# Mutating a minibinder against VapC10

A tryptophan set among arginines on a helix marks the binding site on ribonuclease VapC10 from Mycobacterium tuberculosis. A 93-residue minibinder was modelled with its sheet lying across this helix. All structures and outcomes here were computed, and none was confirmed by experiment.

Target sequence: MILVDSDVLIAHLRGVVAARDWLVSARKDGPLAISVVSTAELIGGMRTAERREVWRLLASFRVQPATEVIARRAGDMMRRYRRSHNRIGLGDYLIAATADVQDLQLATLNVWHFPMFEQLKPPFAVPGHRPRA

Starting binder: SEKKTYLGVPVTVLTATLNGHPVDVEIFTRDDAKTILIFASGDTKATAEEIREVLSKFIEKARKQGKRIIIIFDNEDTGSMYIEDDGKVYVFN

Computed backbone of the complex, before any changes:
Amino acid sequence: MILVDSDVLIAHLRGVVAARDWLVSARKDGPLAISVVSTAELIGGMRTAERREVWRLLASFRVQPATEVIARRAGDMMRRYRRSHNRIGLGDYLIAATADVQDLQLATLNVWHFPMFEQLKPPFAVPGHRPRA
Amino acid sequence: SEKKTYLGVPVTVLTATLNGHPVDVEIFTRDDAKTILIFASGDTKATAEEIREVLSKFIEKARKQGKRIIIIFDNEDTGSMYIEDDGKVYVFN
């Protein structure tokens, strides 16, 4: 089962076709999961006009709780990476720990925030991200 | 009732009538999970209890199958969201 990071869902809500297509395609192999952290991040960051779609979108996922074991695992990850990766927030550590504790594959566009997973790659290319010369 | 998909998730879609107003209902079955999520929306002054009553036959069937039921109602008239999770009601304004 795949645990989907908030940034994938945000890309879908912003109309990125690759995100929508990936969500549809990935579900052919079974249900998708999110962390309760992503629930809070999407609701907290949503535009007023997006409320109904955000709530409907969140309803379509299996929601993984932030258990005490997950929180302790997240703390361990914070200790390992806080010096080398000072931009990783508590939310990302909790998402990583959820994936680790529950043996889920992580899908994220923000691979630099997940150094604890080797060879992590984005699930799709992000259209419109263009380096300038 | 009608079977559709939402982003690759199978969804049963129906329209109910409550106090003379249509209410759109989407029923998500989370695969091999024991949970049914019911998302209802409508421009009505209905309460969460009135929505539960409209869906009571479906809810009773799901409970006899041992499933957990979560009901989300988007009240388009008031702008409030309601969650009922296994008999406990939470209101979001």
């Amino acid at each position: 089962m795949i645990l989907v990071d908030s940034d994938v869902l945000i890309a879908h809500l912003r109309g990125v076709v690759a995100a929508r297509d990936w969500l549809v395609s990935a579900r052919k192999d079974g249900p998708l999961a999110i962390s309760v952290v992503s629930t809070a991040e999407l609701i907290g960051g949503m535009r007023t006009a997006e409320r109904r779609e955000v709530w409907r979108l969140l309803a379509s996922f299996r929601v993984q709780p932030a258990t005490e074991v997950i929180a302790r695992r997240a703390g361990d990850m914070m200790r390992r990476y806080r010096r080398s990766h000072n931009r990783i927030g508590l939310g990302d550590y909790l998402i990583a720990a959820t994936a680790d504790v529950q043996d889920l594959q992580l899908a994220t566009l923000n691979v630099w925030h997940f150094p604890m997973f080797e060879q992590l790659k984005p699930p799709f290319a992000v259209p419109g991200h263009r380096p300038r010369a | 009732s009608e079977k559709k998909t939402y982003l690759g998730v199978p969804v049963t879609v129906l329209t109910a009538t409550l106090n003379g107003h249509p209410v759109d209902v989407e029923i998500f079955t989370r695969d091999d999970a024991k949970t049914i999520l019911i998302f209802a929306s409508g421009d009505t002054k209905a309460t969460a209890e009135e929505i539960r009553e409209v869906l009571s036959k479906f809810i009773e069937k799901a409970r006899k199958q041992g499933k957990r039921i979560i009901i989300i109602f988007d009240n388009e008239d008031t702008g409030s969201m309601y969650i009922e999770d296994d008999g406990k009601v939470y209101v979001f304004n």

Each round mutated the parent sequence, meaning the best design so far, and was compared with it. Mutated positions always belong to the binder.

## 1. Positions 41, 81 and 84

Against the target, S to K at position 41, M to Y at position 81 and E to D at position 84 made for an essentially unchanged predicted binder. The methionine had rested on target R51 and W55, whereas the tyrosine found no lasting partner. K41 only grazed target R52, and position 84 stayed out of contact. Binder S80 picked up target R51 and W55, perhaps offsetting the loss. The starting design remained the parent.

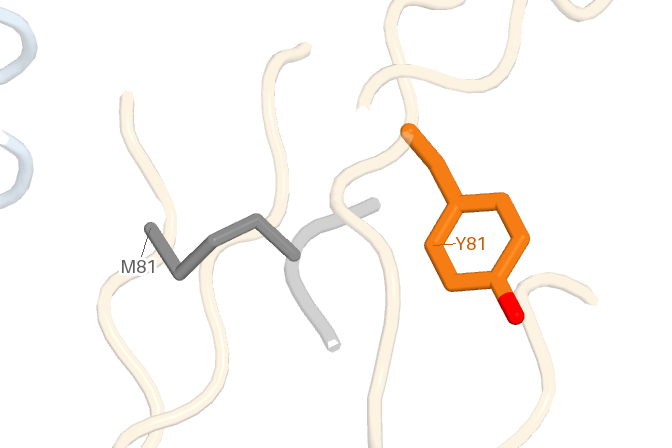
M to Y at position 81, with the old binder overlaid on the new pose, the old side chain gray and the new orange; target residues, blue elsewhere, are too distant to draw. Here and below, any dashes link polar atoms that lie close in one sampled model; the discussion ignores those that don't recur across predictions.

## 2. Position 92

Under F to Y at position 92, the predicted interface became far stronger. Both rings lay against target W55, and the added hydroxyl made no hydrogen bond to the target, so the local contacts do not explain the gain. The binder may have settled differently: its Y6 gained a hydrogen bond to the backbone of target L57, its V9 reached target S60, and its M81 left the interface. This variant became the parent sequence.

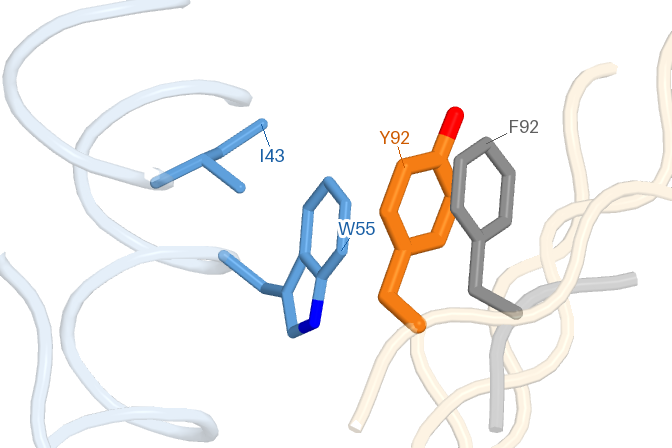
F to Y at position 92, with target I43 and W55.

## 3. Position 28

The variant with F to L at position 28 was predicted to be severely impaired. The phenylalanine, on strand 3, had covered target R56 and A59, while leucine met only S60. A broad ring probably suits this patch because it can span the flank of an arginine and an alanine methyl group together. The mutation was dropped.

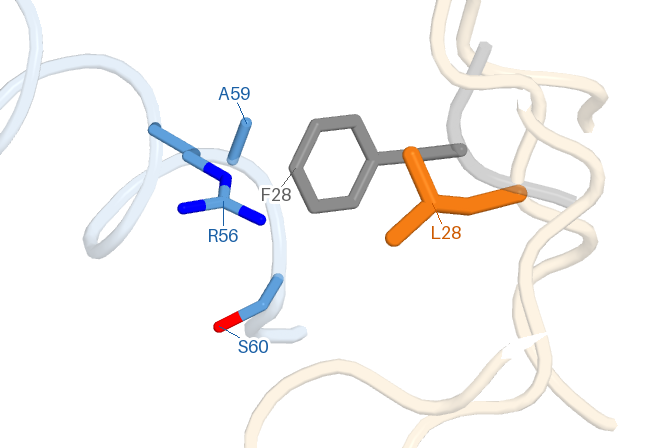
F to L at position 28, with target R56, A59 and S60.

## 4. Positions 9, 31 and 79

With V to Q at position 9, D to V at position 31 and G to D at position 79, modelled engagement fell below that of the parent sequence. Positions 9 and 31 kept their partners, and D79 gained a salt bridge to target R51. However, binder Y6 lost its bond to target L57, and F28 slipped off target R56. Those losses may have outweighed the new charge pair, and the set was discarded.

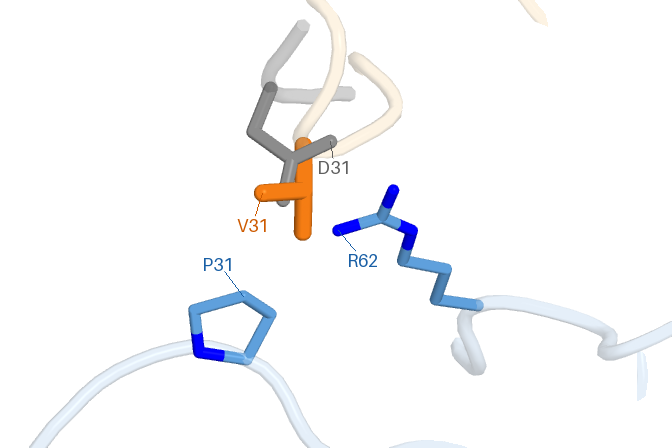
D to V at position 31, with target P31 and R62 and the old binder overlaid on the new pose.

## 5. Positions 32, 72 and 92

For predicted binding, D to Y at position 32, I to W at position 72 and Y to H at position 92 were highly detrimental. Y32 bonded to the backbone of target A59 and F61, and W72 reached target R52 as well as W55. Position 92, though, traded target W55 for R51, and binder D74 lost its salt bridge to target R52. No single cause could be separated out, and the parent stood.

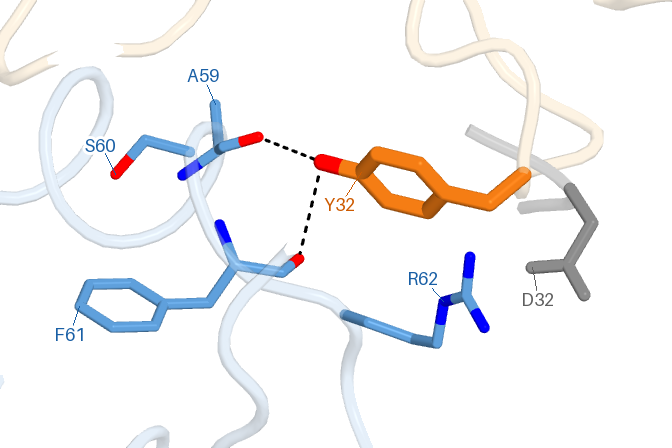
D to Y at position 32, with target A59, S60, F61 and R62 and the old binder overlaid on the new pose.

## 6. Positions 26, 75 and 92

In the model, E to R at position 26, N to L at position 75 and Y to H at position 92 left the binder far worse at binding. The charge reversal replaced a salt bridge to target R56 with a likely repulsion. Position 75 lost its backbone hydrogen bond to target R51, while H92 stayed on target W55. None of these was kept.

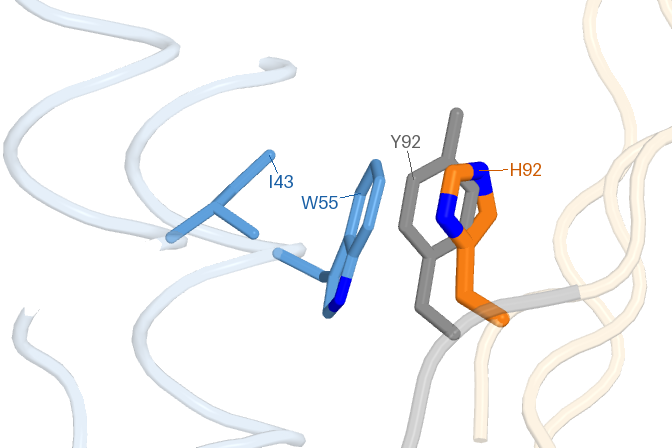
Y to H at position 92, with target I43 and W55.

## 7. Position 81

On its own, M to Y at position 81 made for a worse predicted binder. Neither side chain held a lasting contact with the target. Target W55 lost its contact with binder Y82 and gained one with D74, a shuffle that does not clearly explain the decline. Methionine stayed in the parent sequence.

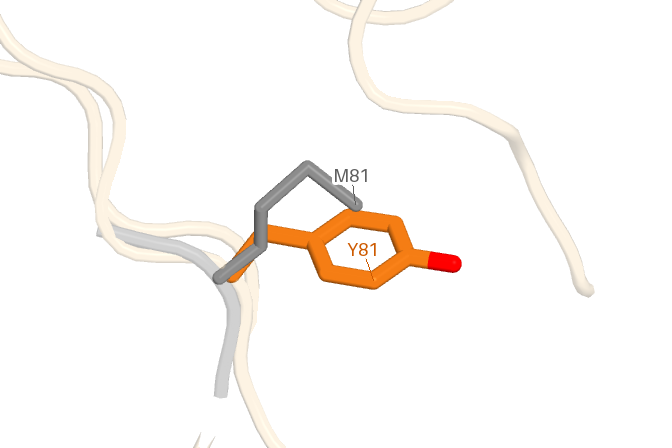
M to Y at position 81, with no target residue near enough to draw.

## 8. Positions 9, 35 and 51

Under V to I at position 9, T to V at position 35 and I to A at position 51, the computed interface became stronger. I9 stayed against target R27 and S60, and binder position 51, in the helix, remained out of contact. V35 newly met target A59, plausibly because swapping a hydroxyl for a methyl group suits a nonpolar neighbour. Binder D24 also gained a salt bridge to target R52. The credit could not be divided, and all three mutations were carried forward.

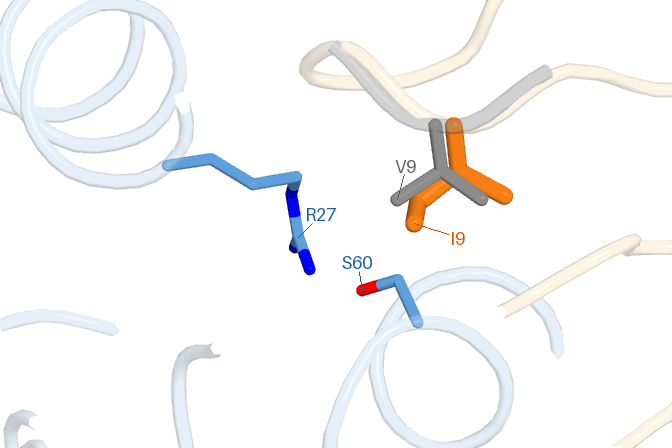
V to I at position 9, with target R27 and S60.

## 9. Positions 63, 81 and 82

The variant with R to E at position 63, M to Y at position 81 and Y to W at position 82 was predicted to be an improved binder. Y81 now leaned on target W55, and binder E76 paired with target R52. Positions 63 and 82 had no stable target contact before or after. Since Y81 alone had hurt in round 7, its value probably depended on the surrounding sequence. The set became the parent sequence.

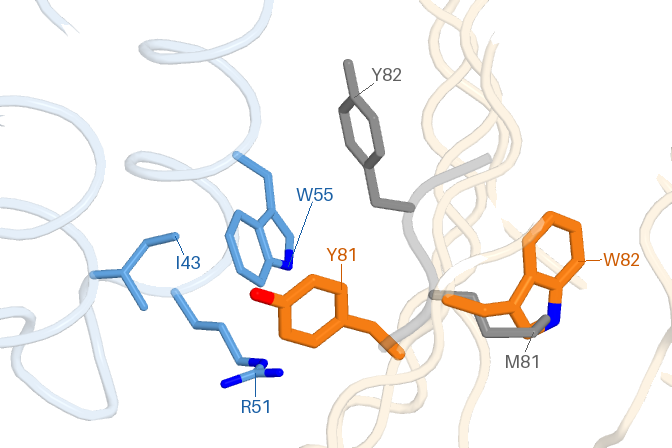
M to Y at position 81 and Y to W at position 82, with target I43, R51 and W55.

## 10. Positions 28, 32 and 37

With F to D at position 28, D to P at position 32 and L to F at position 37, predicted engagement dropped sharply. The small, charged D28 hardly reached the patch that the ring had covered, and proline gave up a salt bridge to target R62. L37 had nestled against target W55, R56 and A59, but the bulkier phenylalanine held none of them. The parent was retained.

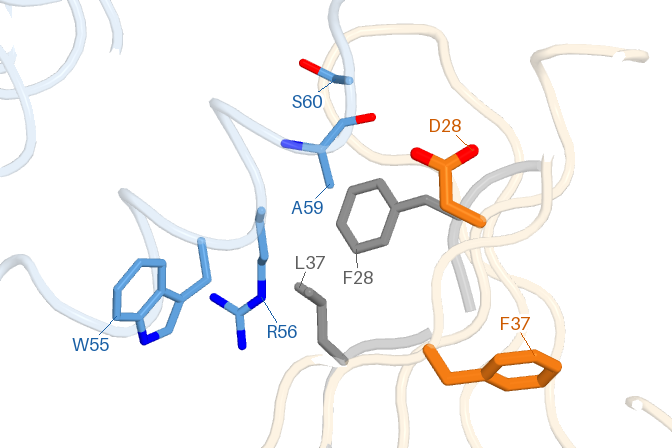
F to D at position 28 and L to F at position 37, with target W55, R56, A59 and S60.

## 11. Positions 7, 30 and 74

As far as computed binding went, L to V at position 7, R to W at position 30 and D to W at position 74 were about neutral. The shorter V7 lost target R20 but kept H12 and L23. W30 exchanged hydrogen bonds to the target backbone for wider contact, and W74 exchanged polar bonds for packing against target R51, R52 and W55. Added surface may have balanced the lost bonds. The parent did not change.

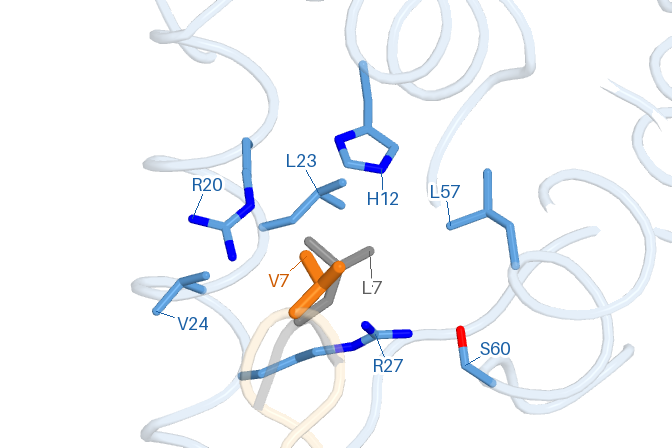
L to V at position 7, with target residues including H12, R20, L23 and R27.

## 12. Positions 6, 28 and 74

In the model, Y to I at position 6, F to Y at position 28 and D to L at position 74 left the binder worse at binding. Y6 had hydrogen-bonded to target H12 and E53 while lying against R56, L57 and S60; isoleucine merely brushed target R27. Y28 preserved the ring contacts, and L74 lost the polar bonds to target R51 and W55. Position 6 was a likely, though not isolated, cause. The set was dropped.

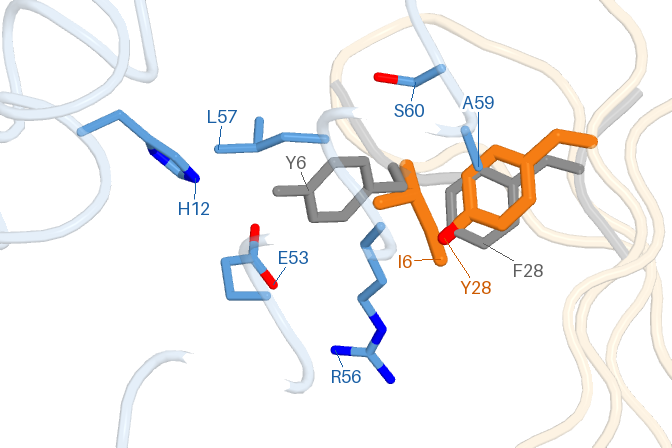
Y to I at position 6 and F to Y at position 28, with target H12, E53, R56, L57, A59 and S60.

## 13. Positions 6, 28 and 74

Against the target, Y to E at position 6, F to Y at position 28 and D to L at position 74 made for a worse predicted binder. Y28 and L74 behaved as in round 12. E6 lost the tyrosine's contacts and put a negative charge near target E53, where repulsion would be expected. The parent stood.

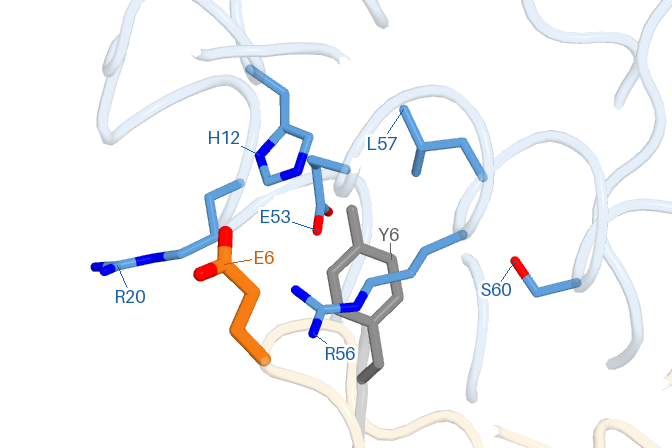
Y to E at position 6, with target residues including H12, E53 and R56.

## 14. Positions 6, 37 and 74

Under Y to E at position 6, L to W at position 37 and D to M at position 74, the modelled interface became far weaker. E6 left the tyrosine's site for target R20, and neighbouring binder L7 lost target H12, R20 and R27, suggesting a displaced loop. W37 no longer reached target A59, and M74 touched target R51 and W55 without the aspartate's polar bonds. Nothing was carried forward.

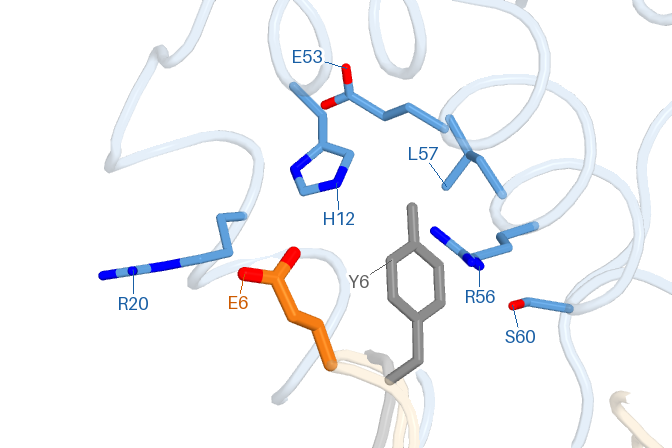
Y to E at position 6, with target residues including H12, R20 and E53.

## 15. Positions 6, 37 and 39

The variant with Y to M at position 6, L to F at position 37 and F to H at position 39 was predicted to be greatly impaired. Methionine, lacking both ring and hydroxyl, kept only target R56. F37 lost target A59, and H39 bonded to target R52 but let go of W55. Thinner nonpolar cover along the helix may explain the result. The parent was retained.

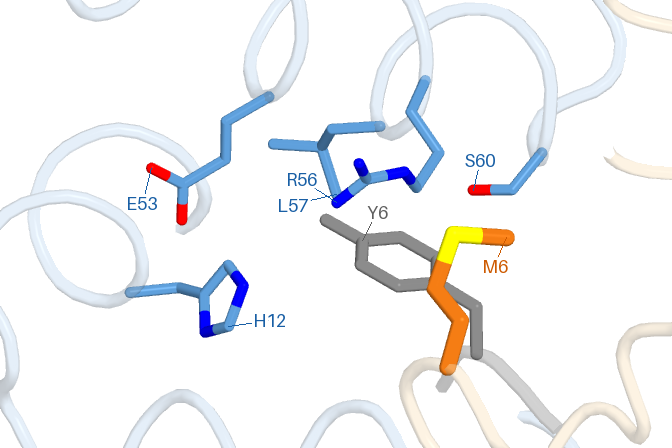
Y to M at position 6, with target H12, E53, R56, L57 and S60.

## 16. Position 26

With E to D at position 26, predicted engagement was comparable to that of the parent sequence. The shorter acid still formed the salt bridge to target R56, suggesting that charge mattered more here than reach. Glutamate was kept.

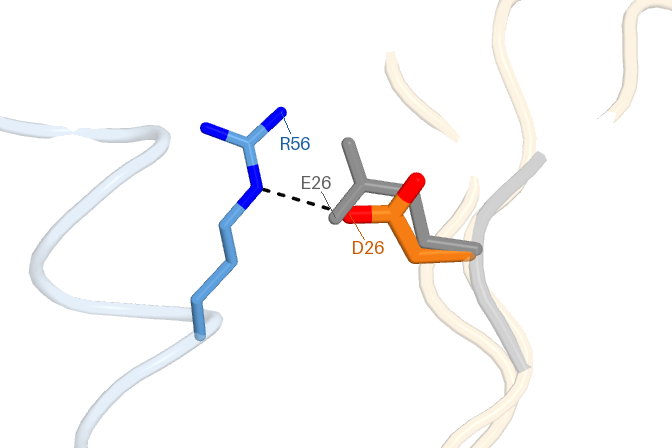
E to D at position 26, with target R56.

## 17. Positions 26, 28 and 39

For predicted binding, E to Y at position 26, F to E at position 28 and F to W at position 39 were detrimental. Y26 touched target R56 but could not pair with its charge. E28 kept the ring's partners and bonded to the backbone of target S60, while position 39 shifted from target W55 to R56. The new bond apparently did not repay the losses, and the set was discarded.

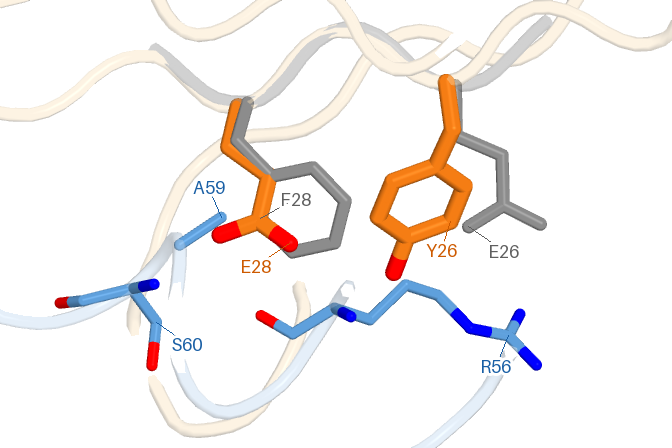
F to E at position 28 and E to Y at position 26, with target R56, A59 and S60.

## 18. Positions 9, 31 and 75

In the model, I to V at position 9, D to E at position 31 and N to Q at position 75 left binding about the same. V9 kept target R27 and S60, E31 lost a salt bridge to target R62, and position 75 remained out of contact. Binder D32 also paired with R62, which may have cushioned the loss. The parent did not change.

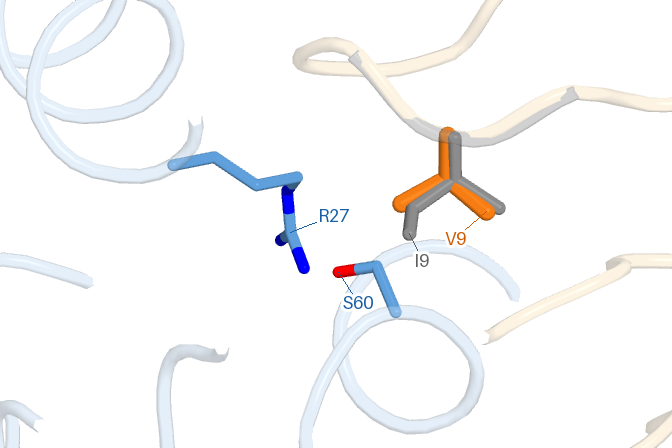
I to V at position 9, with target R27 and S60.

## 19. Position 8

Against the target, G to Y at position 8 made for a roughly unchanged predicted binder. The loop glycine had only skimmed target V24 and R27, whereas tyrosine rested on both and on K28. Binder D24 and E76 meanwhile lay less closely against target R52, possibly cancelling any gain. The mutation was not adopted.

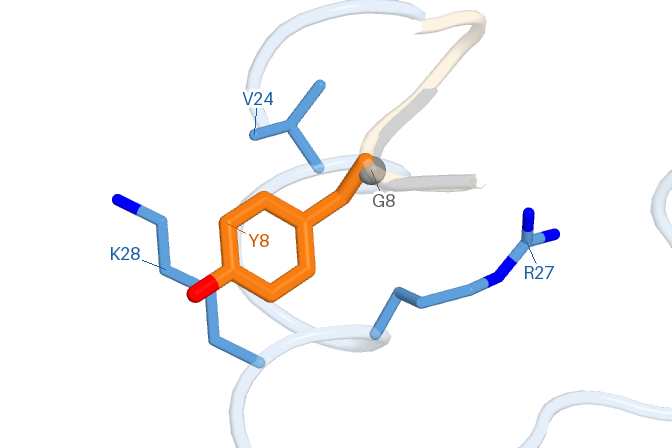
G to Y at position 8, with target V24, R27 and K28.

## The best design and what VapC10 wants

The best design came from round 9 and combined the mutations of rounds 2, 8 and 9. It was predicted to bind far better than the start, with a confidently modelled interface.

Final binder: SEKKTYLGIPVTVLTATLNGHPVDVEIFTRDDAKVILIFASGDTKATAEEAREVLSKFIEKAEKQGKRIIIIFDNEDTGSYWIEDDGKVYVYN

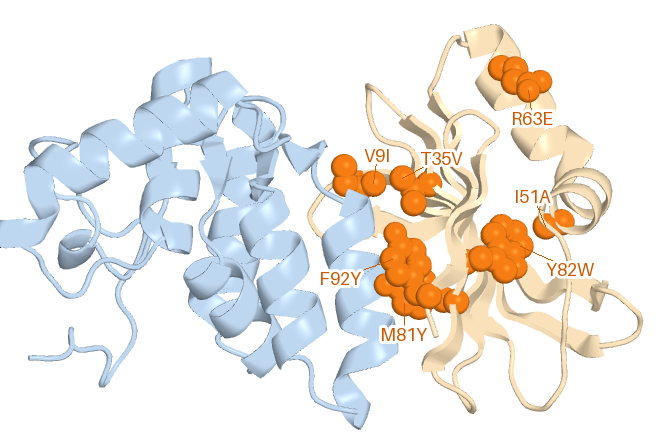
The final complex, with the target pale blue, the binder pale orange and side chains that differ from the start as orange spheres.

The predictions favored a nonpolar sheet face over target W55, R56 and A59, built from binder F28, V35, L37, F39 and, in the final sequence context, Y81. Single mutations gave the clearest support to phenylalanine at position 28 and tyrosine at position 92, although Y92 had no steady target contact in the final model. Binder Y6 supplied a ring against the helix and hydrogen bonds to target H12 and E53. Every variant lacking it fared worse, though all carried other mutations. Positions 7 and 9 appeared to accept more than one branched aliphatic side chain.

Around this core, the predictions favored acids facing the target's arginines: binder D24 and E76 at R52, either acid at position 26 for R56, D32 at R62, and D74 at R51, although one neutral set replaced D74 with tryptophan. They disfavored leucine at position 28, along with combinations that put a like charge beside target R56 or E53, an aromatic ring at position 37, or histidine at position 92. Extra contact alone, as at position 8, brought no predicted gain.